The target was an esterase from Campylobacterota, and the sequence used here may cover just one domain of the enzyme.

Target sequence: MILYIHGFKSCGRGNKSRALQSYFGDVVAPDLPPSPSKAIHELEKIIQSSEVDLLVGSSLGGYYATYLGQKYDIKAVLINPSTRPFETLKPYIGWQERFCDEDMFEWKEEYIKELFNYDTNNLKKHLFLVLLQTGDEVLDYRIALKKYENQRRIVEYGGNHRFENIEDYLCMIKRFREGNGSHRSV

The site centred on an exposed strand of the target, flanked by helices and loops and rich in arginine. The binder was a 70-residue minibinder.

Starting binder: MLLYRDPDRGLLIYERDGKAVVDIFMPDDDLFVIILREEYDAALAEGLTIRNSEDMVELLRRMEERAARR

Structure prediction before any mutation:
Amino acid sequence: MILYIHGFKSCGRGNKSRALQSYFGDVVAPDLPPSPSKAIHELEKIIQSSEVDLLVGSSLGGYYATYLGQKYDIKAVLINPSTRPFETLKPYIGWQERFCDEDMFEWKEEYIKELFNYDTNNLKKHLFLVLLQTGDEVLDYRIALKKYENQRRIVEYGGNHRFENIEDYLCMIKRFREGNGSHRSV
Amino acid sequence: MLLYRDPDRGLLIYERDGKAVVDIFMPDDDLFVIILREEYDAALAEGLTIRNSEDMVELLRRMEERAARR
Repeated sequence: MILYIHGFKSCGRGNKSRALQSYFGDVVAPDLPPSPSKAIHELEKIIQSSEVDLLVGSSLGGYYATYLGQKYDIKAVLINPSTRPFETLKPYIGWQERFCDEDMFEWKEEYIKELFNYDTNNLKKHLFLVLLQTGDEVLDYRIALKKYENQRRIVEYGGNHRFENIEDYLCMIKRFREGNGSHRSV
Repeated sequence: MLLYRDPDRGLLIYERDGKAVVDIFMPDDDLFVIILREEYDAALAEGLTIRNSEDMVELLRRMEERAARR
């Protein structure tokens, strides 16, 4: 089973989770509460009650997937991952509108403090596949490139933060999940 | 089309659909970069030699500098 972990102001349903569901067929993509500690607890309950063999995290969900992948020894695909959300999400303290349904939520200062608990270092080799686009207008891809330096990293010129061409990577993701193939042929 | 190969460094560089694919695959160094062919050519014209992932990071840095000037 694949566990999809959405980003800030996003939802479980979206273009990336639909593409994964269409290709793999066995994807769970929960809507996460705004609190990082509550989001992690919900994700841990799924990991502990199901046979999760791959995490796929986008942006803030990539930050969560790094922590959970390391803790539970589960492979994770990280899509334009956030690496320091306790810095980059601090300006968003206050009421926010979700992209997916326009519902409102409050991004609280205590959530910034909670994020520090999931800052993950000394990463296990071969656990992560990191997908980066140089056109990411929200996050500087070079920060993730450095953080994940002991991991498999794919850097594509252009694109954007939303990573609108995930379909181009589905075969690579499949091979990474299976643990055997090279993703070197484009 | 193959552009360059150095098996001892795990280095393979090839062109596909107007893009340069620059690939280092070693047990301790695994970076795969897809850029426009002209960005790769420009870096070589500037004197960049690609031997390891640090040189590939420099390739990206030079690409970003050229993009900022446009």

The binder's fourth strand paired with the target's R153 to Y157 stretch through backbone hydrogen bonds, while its second helix lay against the target's T134, Y141, V155 and Y157. Throughout, residues numbered above 100 belong to the target and the rest to the binder. All structures and outcomes here come from computation, with no affinity ever measured. Each candidate was compared with its parent, the best design up to that point.

## Candidate 1: F25D

F25D, in the binder's third strand, outperformed the starting design in silico and was carried forward. Phenylalanine had simply rested against the target's R184. Aspartate kept that contact, added a salt bridge to it and touched H183, which also gained a hydrogen bond from the binder's D23. A negative side chain probably suited this arginine-rich patch better than a bare ring.

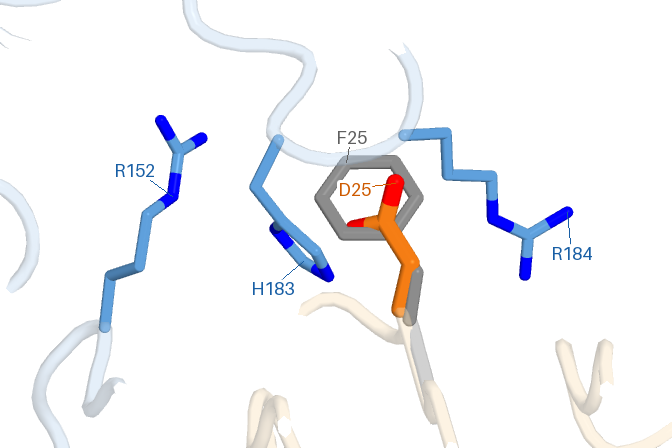
F25D beside the target's R152, H183 and R184, with the old side chain in gray, the new one in orange and target residues in blue. Each close-up shows one of several predicted models, with close polar atoms joined by dashes; the description keeps to bonds found in a majority of the models.

## Candidate 2: D30P

With D30P in the fourth strand, the design underperformed its parent in silico. Proline preserved the backbone hydrogen bond with R153 and lay against Q151 and R152, but gave up aspartate's salt bridge to R152 and hydrogen bond to H183. The binder's E64 gained a salt bridge to R142. Proline's constrained backbone may have been a poor fit for a pairing strand.

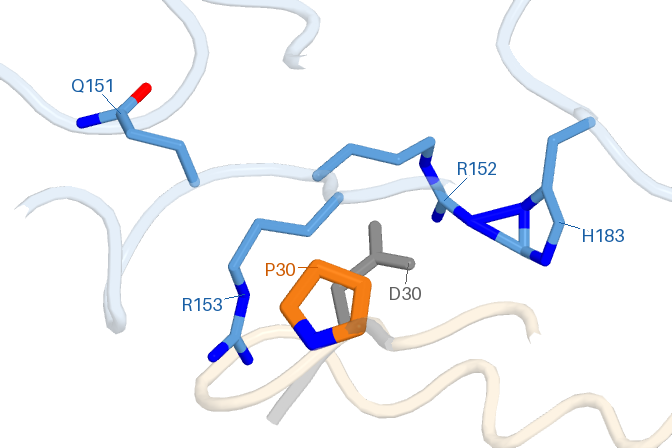
D30P with the target's Q151, R152, R153 and H183.

## Candidate 3: I35N

The replacement I35N underperformed in silico by a wide margin. Isoleucine, further along the fourth strand, had packed against the target's Y157. With asparagine, the binder could not be placed reliably, so there were no new contacts to interpret. Losing a hydrophobic partner for the tyrosine ring was a plausible cause.

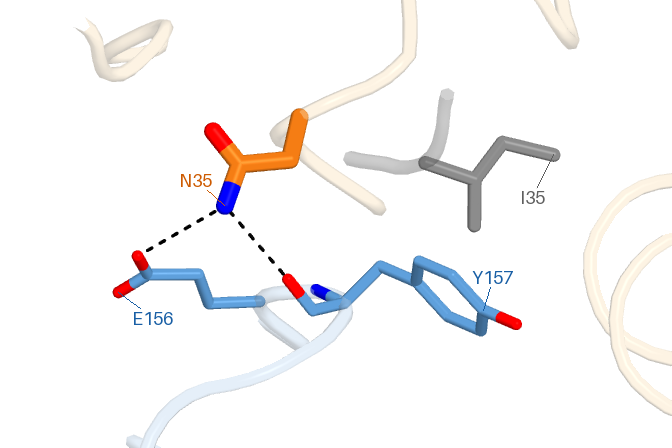
I35N near the target's E156 and Y157.

## Candidate 4: E64I

E64I, in the second helix, roughly matched the parent in silico and was not kept. Glutamate's hydrogen bond to Y141 gave way to nonpolar contact with T134 and Y141. Elsewhere the binder's L60 reached Y157, while G10 and L12 lost touch with R184, and D23 lost its bond to H183. The gains and losses may have cancelled.

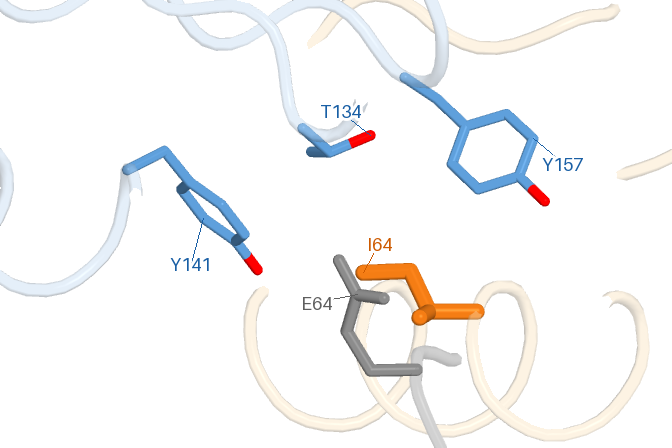
E64I among the target's T134, Y141 and Y157.

## Candidate 5: L31V

In silico, L31V underperformed the parent heavily. Both side chains sat against R153 from the fourth strand, and the only contact lost was the hydrogen bond from the binder's D23 to H183. The contacts did not explain so large a drop.

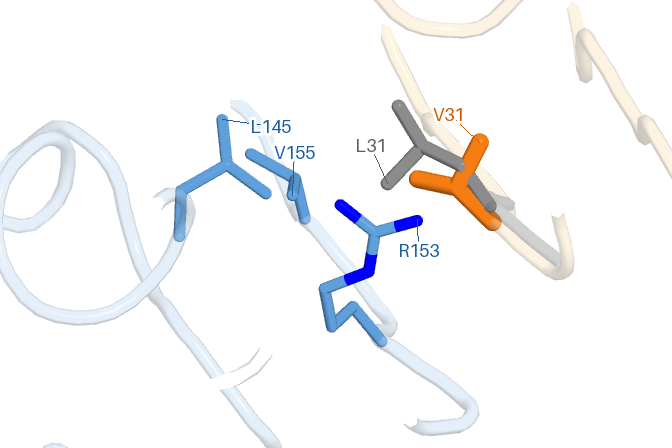
L31V facing the target's L145, R153 and V155.

## Candidate 6: D30L

D30L came out about level in silico, so the parent stayed. Leucine maintained the packing against R152 and the backbone pairing with R153. Aspartate's links to R152 and H183 through its charged group disappeared, as did the salt bridge between the binder's D25 and R184. This suggested that position 30 did not need a negative charge.

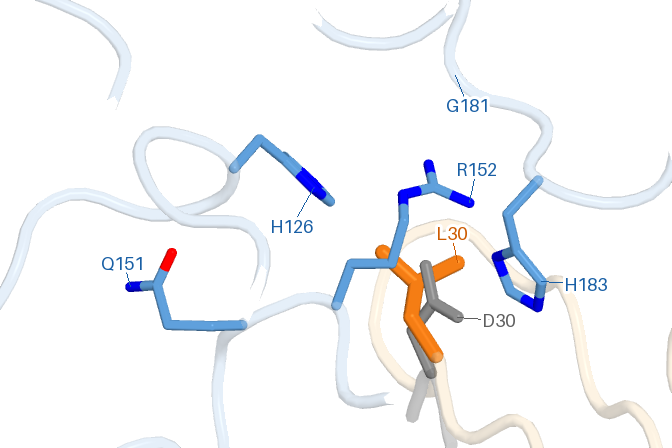
D30L with the target's H126, Q151, R152, G181 and H183.

## Candidate 7: S53N

The second-helix replacement S53N sharply underperformed in silico. Serine and asparagine each only grazed R153, leaving no explanation in the contacts. The larger side chain might have disturbed the binder's own helix, though that was conjecture.

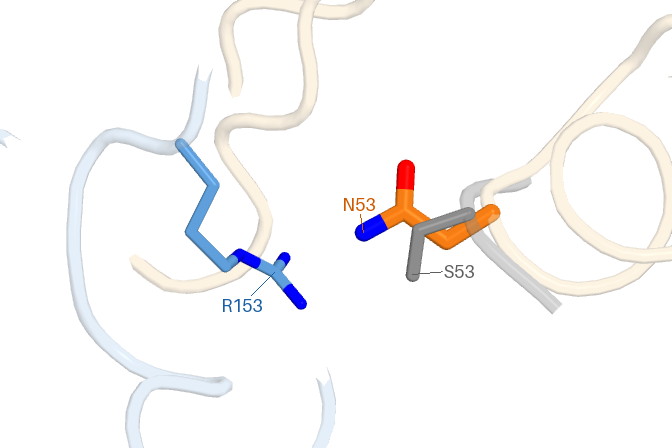
S53N and the target's R153.

## Candidate 8: D30Q

D30Q outperformed the parent in silico and joined F25D in the design. Like leucine, glutamine gave up the salt bridge to R152 and the bond to H183 while retaining the packing and strand pairing. Its backbone also made a further hydrogen bond to R153, and the binder's E64 formed a salt bridge with R142. A flexible, neutral, polar residue may have let the strand settle more favorably.

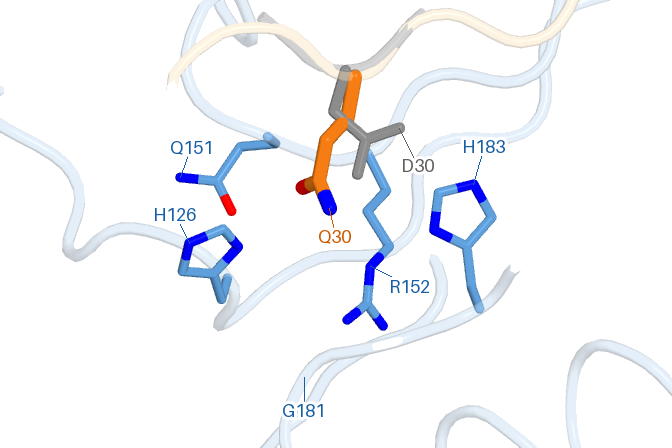
D30Q alongside the target's H126, Q151, R152, G181 and H183.

## Candidate 9: I24W

Carrying I24W in the third strand, this candidate greatly underperformed its parent in silico. Isoleucine had hardly reached R184. The tryptophan's backbone hydrogen-bonded to R152, and the binder's F32 and I34 picked up contacts with R152 and I154, respectively. These additions did not account for the result, but the bulky ring may have strained the binder's fold or shifted its seating.

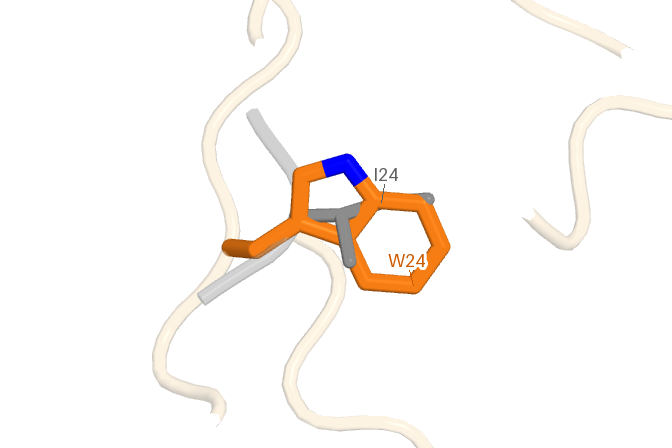
I24W, with the old binder laid onto the new pose and no target residue close enough to draw.

## Candidate 10: E64Y

E64Y underperformed in silico. In this parent, glutamate had leaned on Y141, hydrogen-bonded to it and paired with the charge of R142. Tyrosine found no lasting contact with the target, and the salt bridge from the binder's K19 to E156 also went. Unlike isoleucine earlier, it apparently offered nothing in exchange for the lost polar contacts.

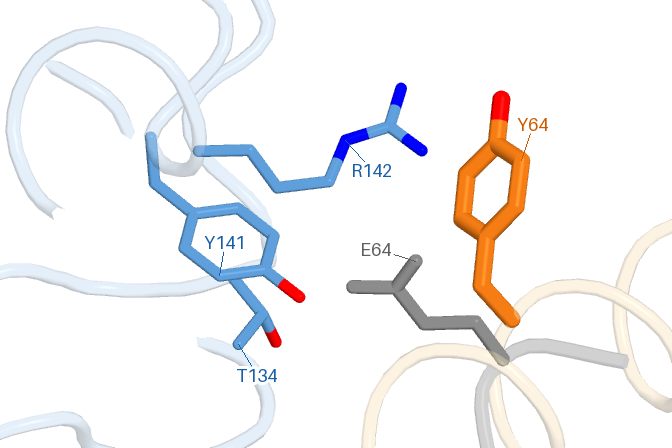
E64Y near the target's T134, Y141 and R142.

## Candidate 11: Y14F

Y14F made little difference in silico and was left behind. This second-strand tyrosine had only brushed the target's S185 and V186, and phenylalanine had no consistent partner. Although the binder's D23 gained a salt bridge to R152, the hydroxyl seemed to matter little at the rim of the interface.

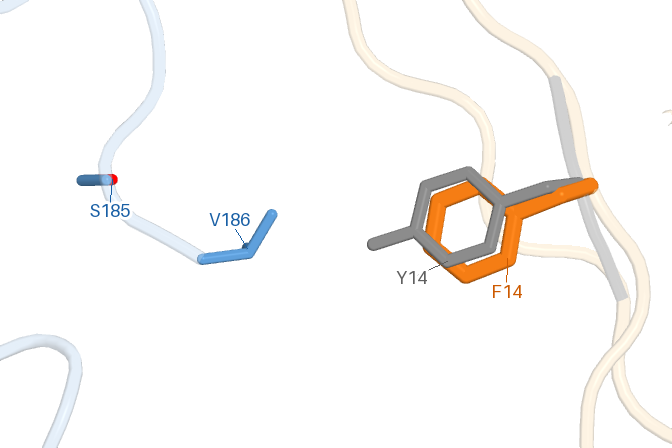
Y14F with the target's S185 and V186.

## Candidate 12: L31D

The L31D candidate performed on a par with the parent in silico and was not adopted. Aspartate still lay against R153, adding a salt bridge to it and a hydrogen bond to its backbone, while the binder's V33 met V155. However, the binder's K19 and E64 lost their salt bridges to E156 and R142. Local charge pairing may have offset those losses, an option valine had lacked.

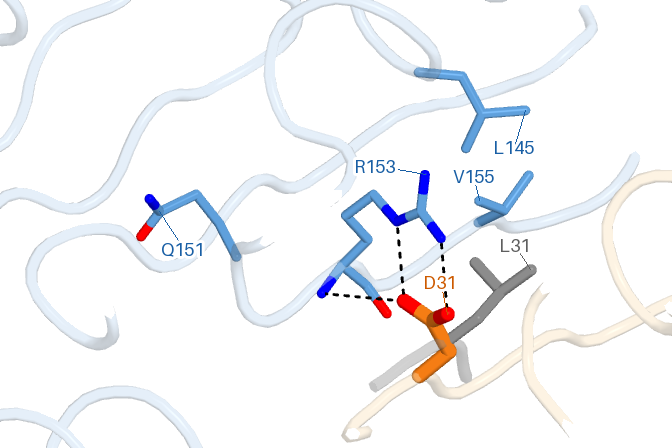
L31D among the target's L145, Q151, R153 and V155.

## Candidate 13: M63A

M63A, in the second helix, outperformed in silico and became the new parent. Methionine had rested on Y157. Alanine kept that contact and added a hydrogen bond from its backbone, and the binder's L60 also reached the ring. The binder's L36 left Y157, and E64 lost its bridge to R142. The smaller side chain probably allowed the helix to sit closer to the tyrosine.

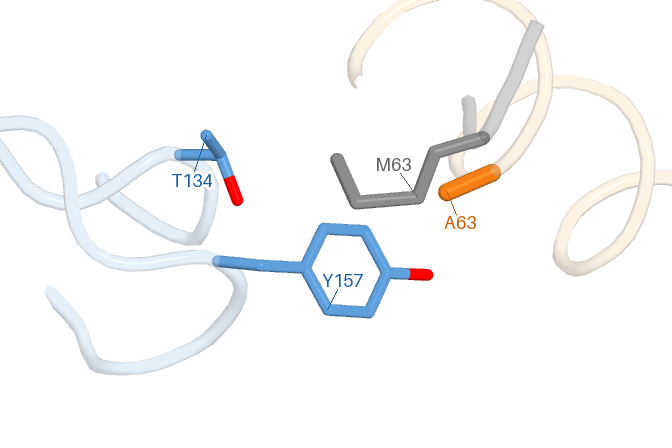
M63A beside the target's T134 and Y157.

## Candidate 14: I35F

With I35F, the design underperformed severely in silico. Phenylalanine touched Y157 as isoleucine had, and the binder's L36 returned to that ring, but D25 lost a salt bridge it had been making with R152. Hydrophobicity alone seemed insufficient at position 35, where a large flat ring may have had an unsuitable shape.

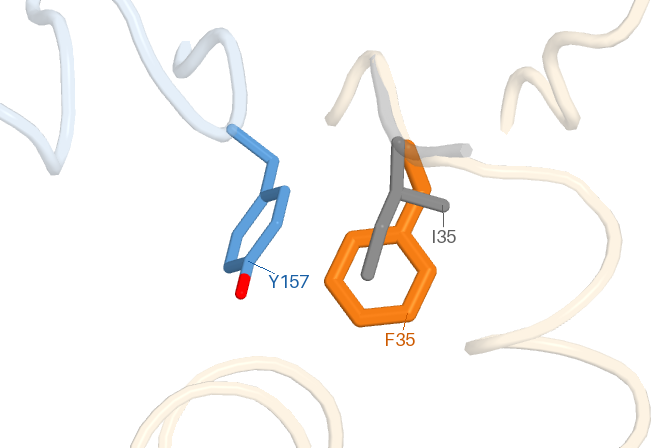
I35F next to the target's Y157.

## Candidate 15: I35V

I35V underperformed the parent in silico. Valine, one carbon smaller, still met Y157, but the binder's L60 slipped off that residue and D25 lost its bridge to R152. The setback was milder than with asparagine or phenylalanine, perhaps because valine preserved isoleucine's branched, nonpolar shape while filling less space.

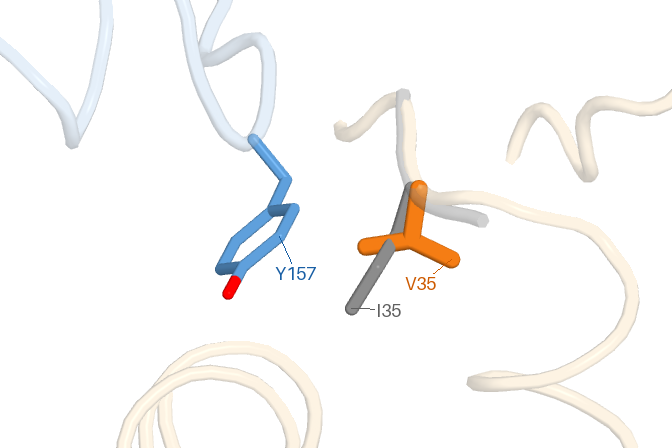
I35V next to the target's Y157.

## Candidate 16: L12Q

In silico, L12Q was essentially tied with the parent, which remained in place. Leucine on the second strand had lain against R184, whereas glutamine held no stable target contact. That peripheral packing appeared to contribute little.

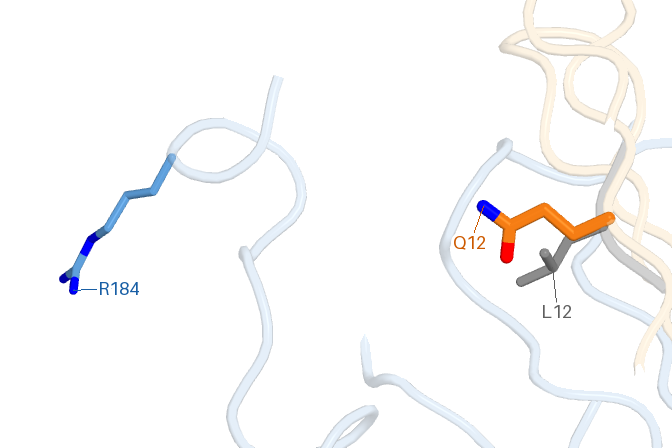
L12Q and the target's R184.

## Candidate 17: F32R

F32R, in the middle of the pairing strand, outperformed its parent in silico and was retained. Arginine preserved the backbone bonds with R153 and V155 and the packing against I154, although it brought a positive charge close to R152. The binder's D23 took over from D25 as the salt-bridge partner of R152, D25 settled against R184, and L60 reached T134. Arginine's long carbon stem may have stood in for the ring, with the binder's aspartates tempering the repulsion.

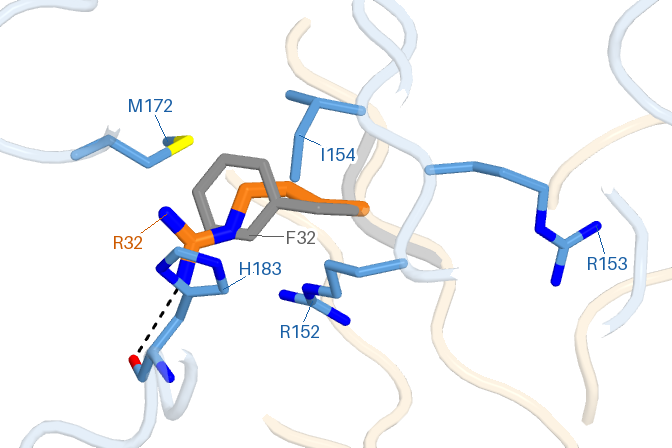
F32R with the target's R152, R153, I154, M172 and H183.

## Candidate 18: V57L

V57L left performance about unchanged in silico and was not carried forward. Either side chain only skimmed L145 from the second helix. The binder's D25 lost contact with R184, and L60 with T134 and Y141, at no evident cost.

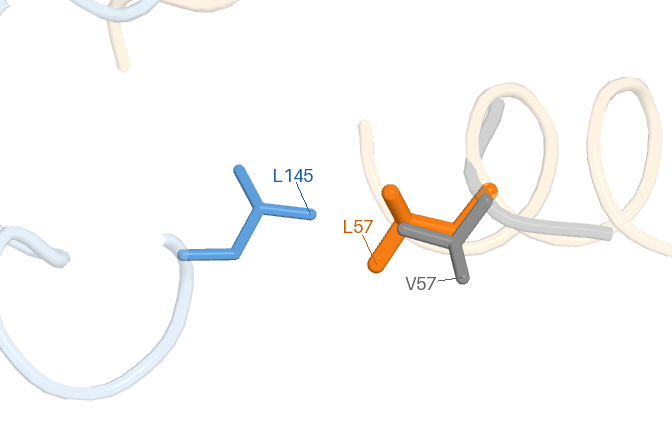
V57L near the target's L145.

## The final design

The best design overall was candidate 17, combining F25D, D30Q, F32R and M63A. It far outperformed the start in silico, and its interface was predicted with confidence.

Final binder: MLLYRDPDRGLLIYERDGKAVVDIDMPDDQLRVIILREEYDAALAEGLTIRNSEDMVELLRRAEERAARR

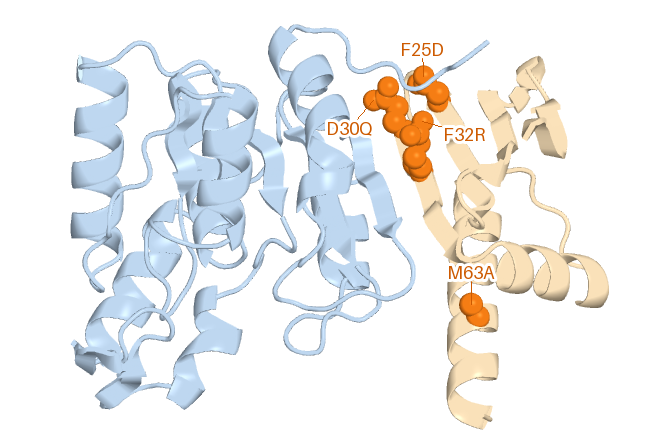
The whole final complex, with the target in pale blue, the binder in pale orange and side chains that differ from the start as orange spheres.

## What this target wants

The predictions favored a binder whose positions 30, 32 and 34 paired through their backbones with the target's R153, V155 and Y157. Along that strand, glutamine did best at 30, leucine or aspartate served at 31, and arginine beat phenylalanine at 32. Next door, aspartates at 23 and 25 faced the target's R152 and R184, though only position 25 was tested.

Around the target's Y157, the modelled preference was for a close fit: isoleucine at 35, a small alanine at 63, and L60 spread across the neighbouring surface. Position 64 did best with a side chain that stayed in touch with Y141, whether glutamate or isoleucine.

The predictions argued against proline at 30, valine at 31, tyrosine at 64, and a polar, aromatic or smaller residue at 35. They also strongly disfavored tryptophan at 24 and asparagine at 53, so a position with little target contact was not necessarily free to change.